Biochemist: A loop phenylalanine, wedged in sequence between a proline and a glycine, marks this site on RlpA, a probable endolytic peptidoglycan transglycosylase from Myxococcota. The binder is an antibody Fv.

The target sequence: MRSLVAPLCGLLGMLTAACSSGTSRPPVVPTSPASEPPSASGDSGDIQGERGRASYYSDRLAGRSTASGEPYRPGLLTAAHRKLPFGTVVDVIRADGRRVRVTINDRGPFTKGRIIDLSRKAAEAIGMIREGVVDVTVVVVSKPPSRR

The starting binder: VH: DVQLQESGPSLVKPSQTLSLTCSVTGDSITNHLWSWIRKFPGNRLEYMGYVFNDEDASYNPSLKSRISITRDTSKNQYYLDLNSVTTEDTATYYCANINLPYWGQGTLVTVSA VL: DIVLTQSPATLSVTPGNSVSLSCRASQSVMKYFHWYQQKSHESPRLLIKYASTRESGIPSRFRGRGRGTRFRLSINSVETEDFGMYFCQQGQYDDKTFGGGTKLEIK

Structural biologist: Every structure and outcome here is inferred from computer prediction, not measured. Numbering is sequential along each chain. Binder residues carry HC or LC, for heavy or light chain; unlabelled residues are the target's. Each step is compared with the baseline, the best design so far.

Biochemist: LC Tyr32, in CDR-L1, rests against Phe86 and Gly87. How does LC Tyr32Phe affect the bound state?

Structural biologist: It is predicted to be destabilised, and no reliable pose emerges. Only the hydroxyl is removed, so it probably matters, though the starting contacts don't show why.

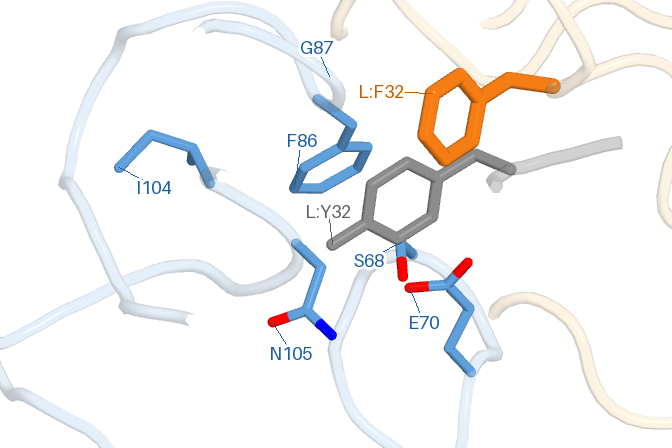
LC Tyr32Phe near Phe86 and Gly87, with the old side chain gray, the new one orange and target residues blue. Each close-up shows one of several predicted models, with close polar atoms joined by dashes; some don't hold up in repeat predictions, and the text doesn't count them.

Biochemist: HC Pro101, in CDR-H3, has no consistent target contact. With HC Pro101Glu, would binding remain the same?

Structural biologist: No, predicted binding increases, making this the baseline. The pose shifts, and the glutamate only grazes Ser65. Removing proline may free the loop to settle differently.

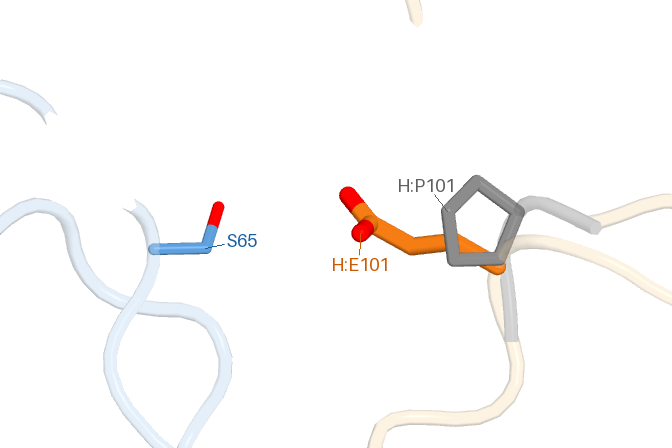
HC Pro101Glu near Ser65, with the old binder laid onto the new pose.

Biochemist: HC Asn99 lies against Gly69. LC Tyr32 now touches Ser68, Phe86 and Gly87, hydrogen-bonding to the Gly87 backbone. Does HC Asn99Asp/LC Tyr32Arg give a stronger or weaker binder?

Structural biologist: Much weaker in the prediction, with no dependable pose. Both add charge against uncharged residues, and either could be responsible. Like phenylalanine, arginine may fail to reproduce tyrosine's pairing of ring and hydroxyl.

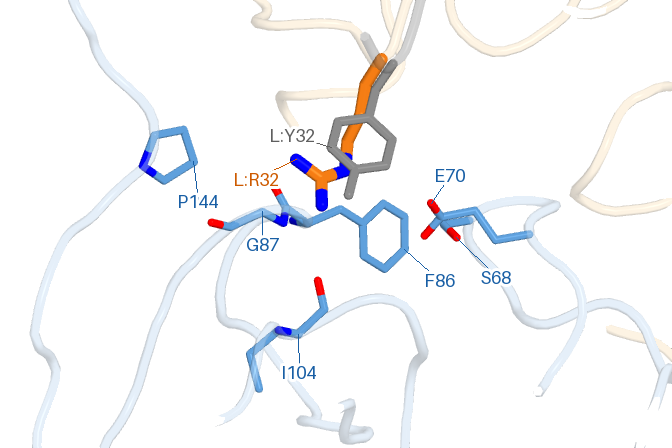
LC Tyr32Arg near Ser68, Phe86 and Gly87, laid onto the earlier pose.

Biochemist: HC Glu55, in CDR-H2, makes no lasting contact. Is the binder worse after HC Glu55Gly?

Structural biologist: No, it is predicted to bind about the same, so the baseline stays. Glycine makes no steady contact either, although the pose moves and HC Asn53 and HC Asp54 reach Phe110.

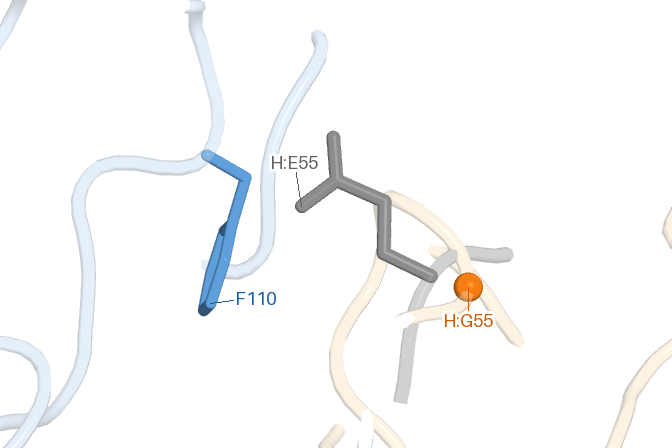
HC Glu55Gly, with Phe110 drawn.

Biochemist: HC Phe52, in the same loop, leans on Phe110. What does HC Phe52Trp do to the bound state?

Structural biologist: Its predicted stability is essentially unaltered, and we keep phenylalanine. Tryptophan still meets Phe110 in a shifted pose, suggesting that either aromatic ring serves.

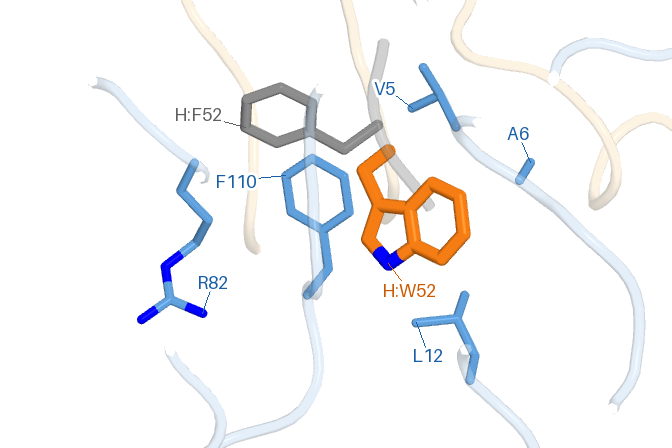
HC Phe52Trp near Arg82 and Phe110.

Biochemist: HC Thr30, in CDR-H1, has no stable contact, while LC Ser28 touches Pro145. Would binding remain the same with HC Thr30Glu/LC Ser28Glu?

Structural biologist: Yes, roughly, by prediction, so neither is kept. The HC glutamate finds no partner, and the LC one still touches Pro145. LC Tyr32 gains a hydrogen bond to Glu70 while LC Gln92 loses one to the Phe86 backbone, perhaps an even trade.

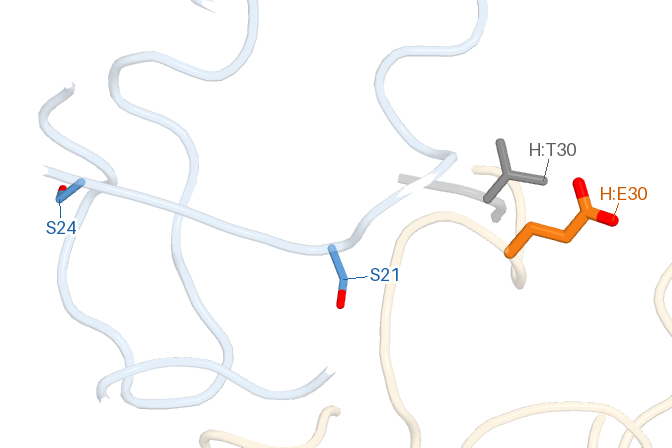
HC Thr30Glu, with Ser21 and Ser24 drawn.

Biochemist: HC Asn53, in CDR-H2, just brushes Phe110. Stronger or weaker with HC Asn53Pro?

Structural biologist: Predicted stronger, and it joins the baseline. Proline packs against Phe110 as the pose adjusts. HC Phe52 reaches Arg82, HC Asp54 forms a salt bridge with it, and LC Tyr32 hydrogen-bonds to Glu70. Proline probably offers a nonpolar face while holding the loop in a useful shape.

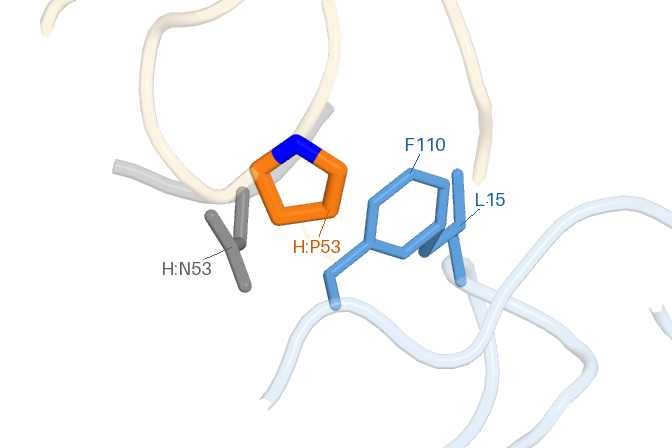
HC Asn53Pro near Leu15 and Phe110.

Biochemist: LC Tyr93, in CDR-L3, touches Pro85 and hydrogen-bonds to the Pro145 backbone. Is binding worse after LC Tyr93Arg?

Structural biologist: No, the prediction is about level, and tyrosine stays. The pose shifts and the hydrogen bond goes, but arginine's long side chain still lies along Pro85, which may suffice.

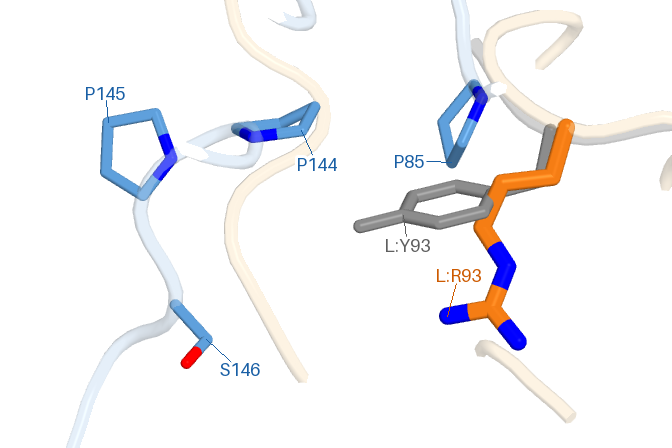
LC Tyr93Arg near Pro85 and Pro145.

Biochemist: HC Leu33 skims Arg107. LC Tyr50, in CDR-L2, covers Gly69 and Glu70 and hydrogen-bonds to the backbone from Ser68 to Glu70. How does HC Leu33Asp/LC Tyr50Gln affect the bound state?

Structural biologist: The modelled complex is destabilised, so both are dropped. In a shifted pose, the aspartate makes a backbone hydrogen bond with Ser3. Glutamine still covers Gly69 and Glu70 but hydrogen-bonds only to Ser68. Losing the ring may hurt, though the two effects can't be separated.

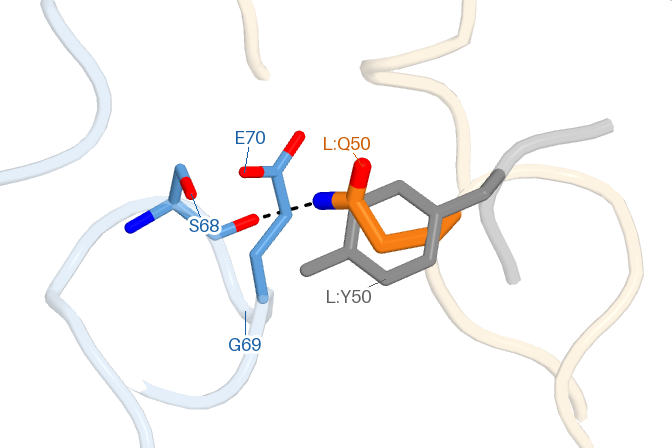
LC Tyr50Gln near Ser68, Gly69 and Glu70.

Biochemist: LC Met30 sits against Gly87 and Pro144, and LC Gly91 hardly reaches Phe86. Would binding remain the same with LC Met30Ile/LC Gly91Ile?

Structural biologist: Yes, it is expected to be similar, and the baseline stands. The pose moves, leaving LC Ile30 only grazing Gly87 while LC Ile91 presses on Ser68 and Phe86. Packing gained may offset packing lost.

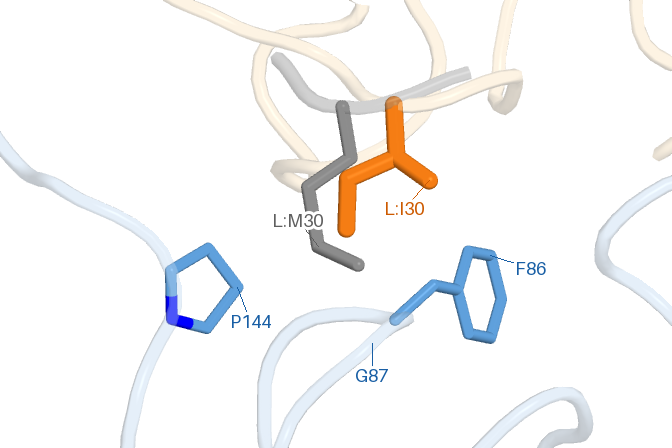
LC Met30Ile near Phe86, Gly87 and Pro144.

Biochemist: HC Thr30 now lightly touches Thr16 and Ala17. Stronger or weaker with HC Thr30Ser?

Structural biologist: Neither; predicted binding is comparable, so threonine remains. Serine has no steady contact in the shifted pose. As with glutamate, the position seems to contribute little.

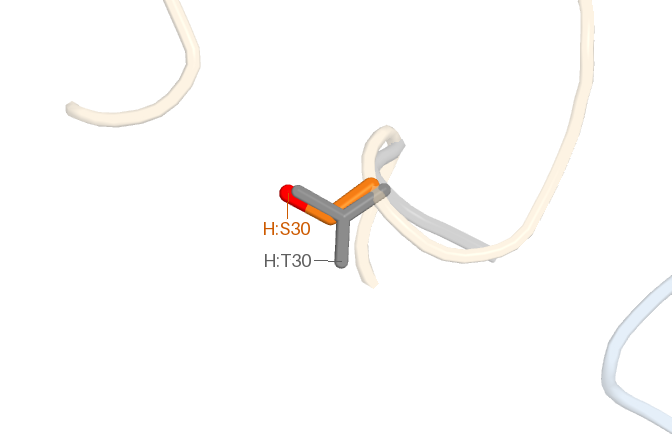
HC Thr30Ser, with the old binder laid onto the new pose and no target residue close enough to draw.

Biochemist: Neither LC His34 nor LC Thr53, in CDR-L1 and CDR-L2, holds a target contact. Is the binder worse after LC His34Ser/LC Thr53Glu?

Structural biologist: No, it is predicted to bind better, and both carry forward. Serine stays out of contact, while glutamate packs against Pro71 and forms a salt bridge with Arg73. The pose shifts, with HC Glu101 and LC Lys49 hydrogen-bonding to Ser65. The charge pair is a plausible cause, but neither substitution appears alone.

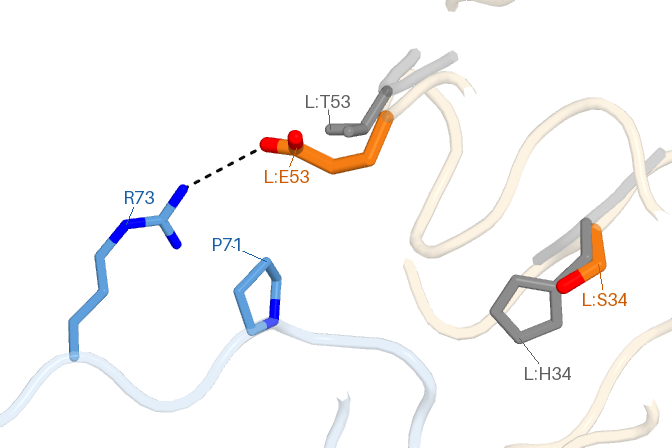
LC His34Ser/LC Thr53Glu near Pro71 and Arg73, with the old binder laid onto the new pose.

Biochemist: HC Leu33 now contacts Arg107 and Phe110. LC Tyr50 covers Gly69 and Glu70, hydrogen-bonding to the latter. What does HC Leu33Ala/LC Tyr50Asp do to the bound state?

Structural biologist: It is computed to be less stable, so neither is kept. The pose changes, and alanine retains only Phe110. Aspartate pairs with Arg73 but sits close to the like-charged Glu70. Repulsion, lost packing or both may outweigh the new salt bridge.

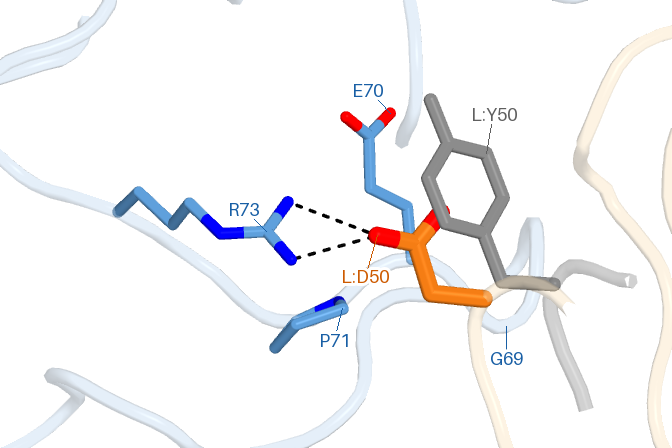
LC Tyr50Asp near Gly69, Glu70, Pro71 and Arg73.

Biochemist: LC Gln92, in CDR-L3, touches Pro144 and hydrogen-bonds to the Phe86 backbone through both its main chain and side chain. Would binding remain the same with LC Gln92Asp?

Structural biologist: No, predicted binding falls sharply, no credible pose remains, and glutamine stays. Aspartate is shorter, charged and lacks a side-chain hydrogen-bond donor, so it probably cannot grip that backbone in the same way.

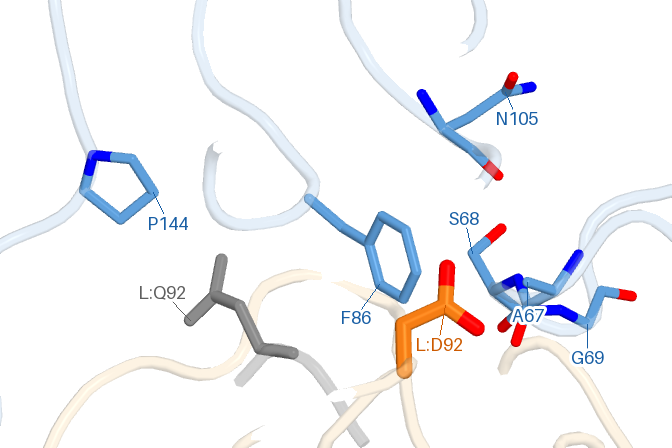
LC Gln92Asp near Phe86 and Pro144, laid onto the earlier pose.

Biochemist: HC Pro53 rests on Phe110, and LC Tyr50 still holds Gly69 and Glu70. Stronger or weaker with HC Pro53Val/LC Tyr50Arg?

Structural biologist: Far weaker, as modelled, so the baseline holds. In the shifted pose, valine leaves Phe110 and HC Asp54 loses its salt bridge to Arg82. Arginine hydrogen-bonds to the Gly69 backbone and touches Glu70 without forming a salt bridge. Proline's constraint and tyrosine's ring may both be missed.

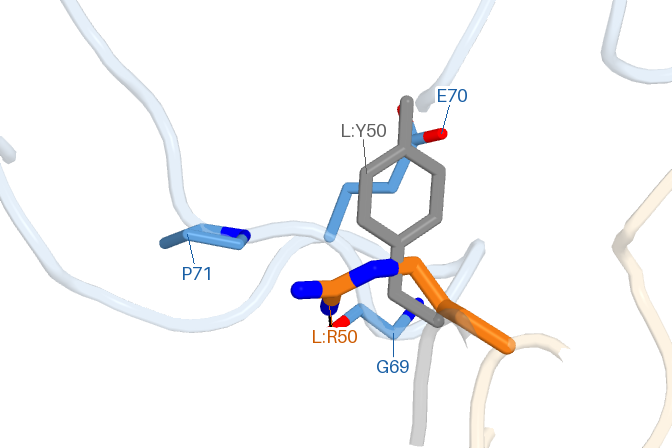
LC Tyr50Arg near Gly69, Glu70 and Pro71.

Biochemist: HC Asn31, in CDR-H1, has no regular partner, and LC Gly91 just skims Phe86. Is the binder worse after HC Asn31Asp/LC Gly91Ala?

Structural biologist: No, predicted binding improves, and both enter the baseline. Aspartate grazes Leu8, alanine brushes Ser68 and Phe86, and the pose shifts. LC Gln92 now packs against Phe86 but loses its main-chain hydrogen bond there. These small changes don't clearly explain the gain.

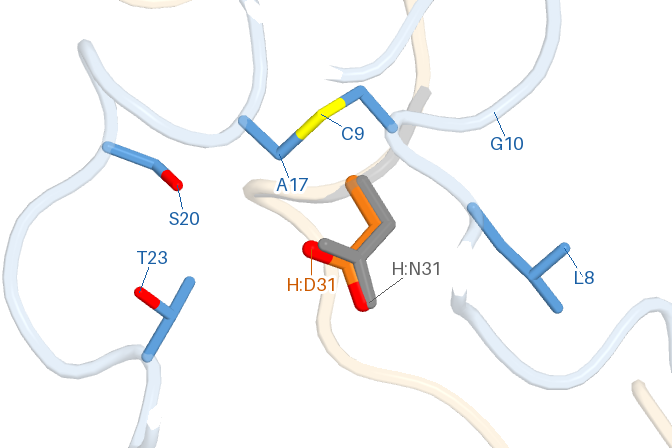
HC Asn31Asp near Leu8, with the old binder laid onto the new pose.

Biochemist: LC Tyr93 hydrogen-bonds to the Pro145 backbone and touches Arg147, which forms a salt bridge with LC Asp95. How does LC Tyr93Ser/LC Asp95Tyr affect the bound state?

Structural biologist: The prediction has it destabilised, so both are discarded. The pose moves, neither new residue keeps a contact, and LC Asp1 releases Arg148. The hold on the target's basic tail probably loosens. Arginine was tolerated at LC position 93, but serine is much shorter, so either substitution could be responsible.

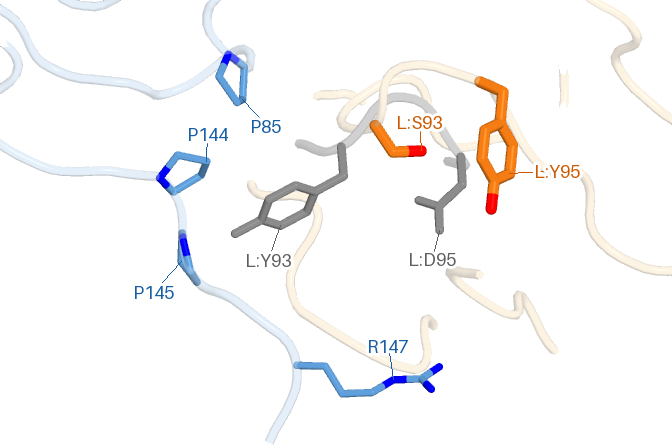
LC Tyr93Ser/LC Asp95Tyr near Pro145 and Arg147.

Biochemist: Which design is best overall, and what does this target want?

Structural biologist: The best combines HC Asn31Asp/Asn53Pro/Pro101Glu with LC His34Ser/Thr53Glu/Gly91Ala. It is predicted to bind far better than the start, with a confidently modelled interface.

Its sequence: VH: DVQLQESGPSLVKPSQTLSLTCSVTGDSITDHLWSWIRKFPGNRLEYMGYVFPDEDASYNPSLKSRISITRDTSKNQYYLDLNSVTTEDTATYYCANINLEYWGQGTLVTVSA VL: DIVLTQSPATLSVTPGNSVSLSCRASQSVMKYFSWYQQKSHESPRLLIKYASERESGIPSRFRGRGRGTRFRLSINSVETEDFGMYFCQQAQYDDKTFGGGTKLEIK

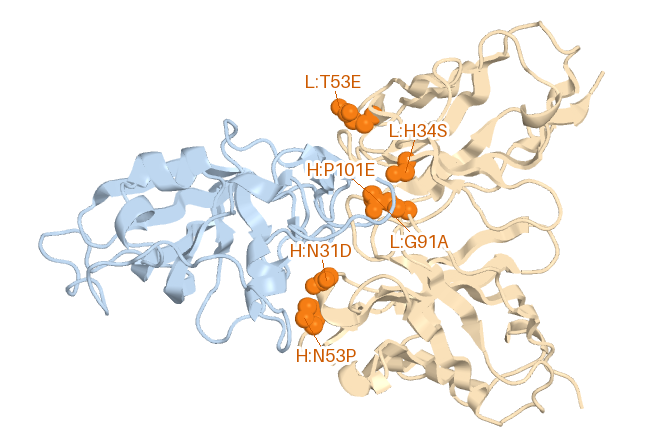
The final complex, with the target pale blue, the binder pale orange and side chains that differ from the start as orange spheres.

Structural biologist: The predictions favor LC Tyr32 and LC Gln92 around Phe86 and Gly87, combining packing with hydrogen bonds to the target's backbone. They favor LC Tyr50 over Gly69 and Glu70, although its replacements always come with another substitution. Phe110 suits nonpolar neighbours: HC Leu33, an aromatic ring at HC position 52, and HC Pro53.

Acidic side chains meet the surrounding basic residues: HC Asp54 and HC Asp56 at Arg82, LC Glu53 at Arg73, LC Asp94 at Arg107, and LC Asp95 at Arg147. HC Glu101 is favored over proline despite little direct contact, while HC positions 30 and 55 appear tolerant.

The predictions argue against removing the LC Tyr32 hydroxyl, swapping LC Gln92 for an acid, placing negative charge beside Glu70, or giving up the contacts with Arg147.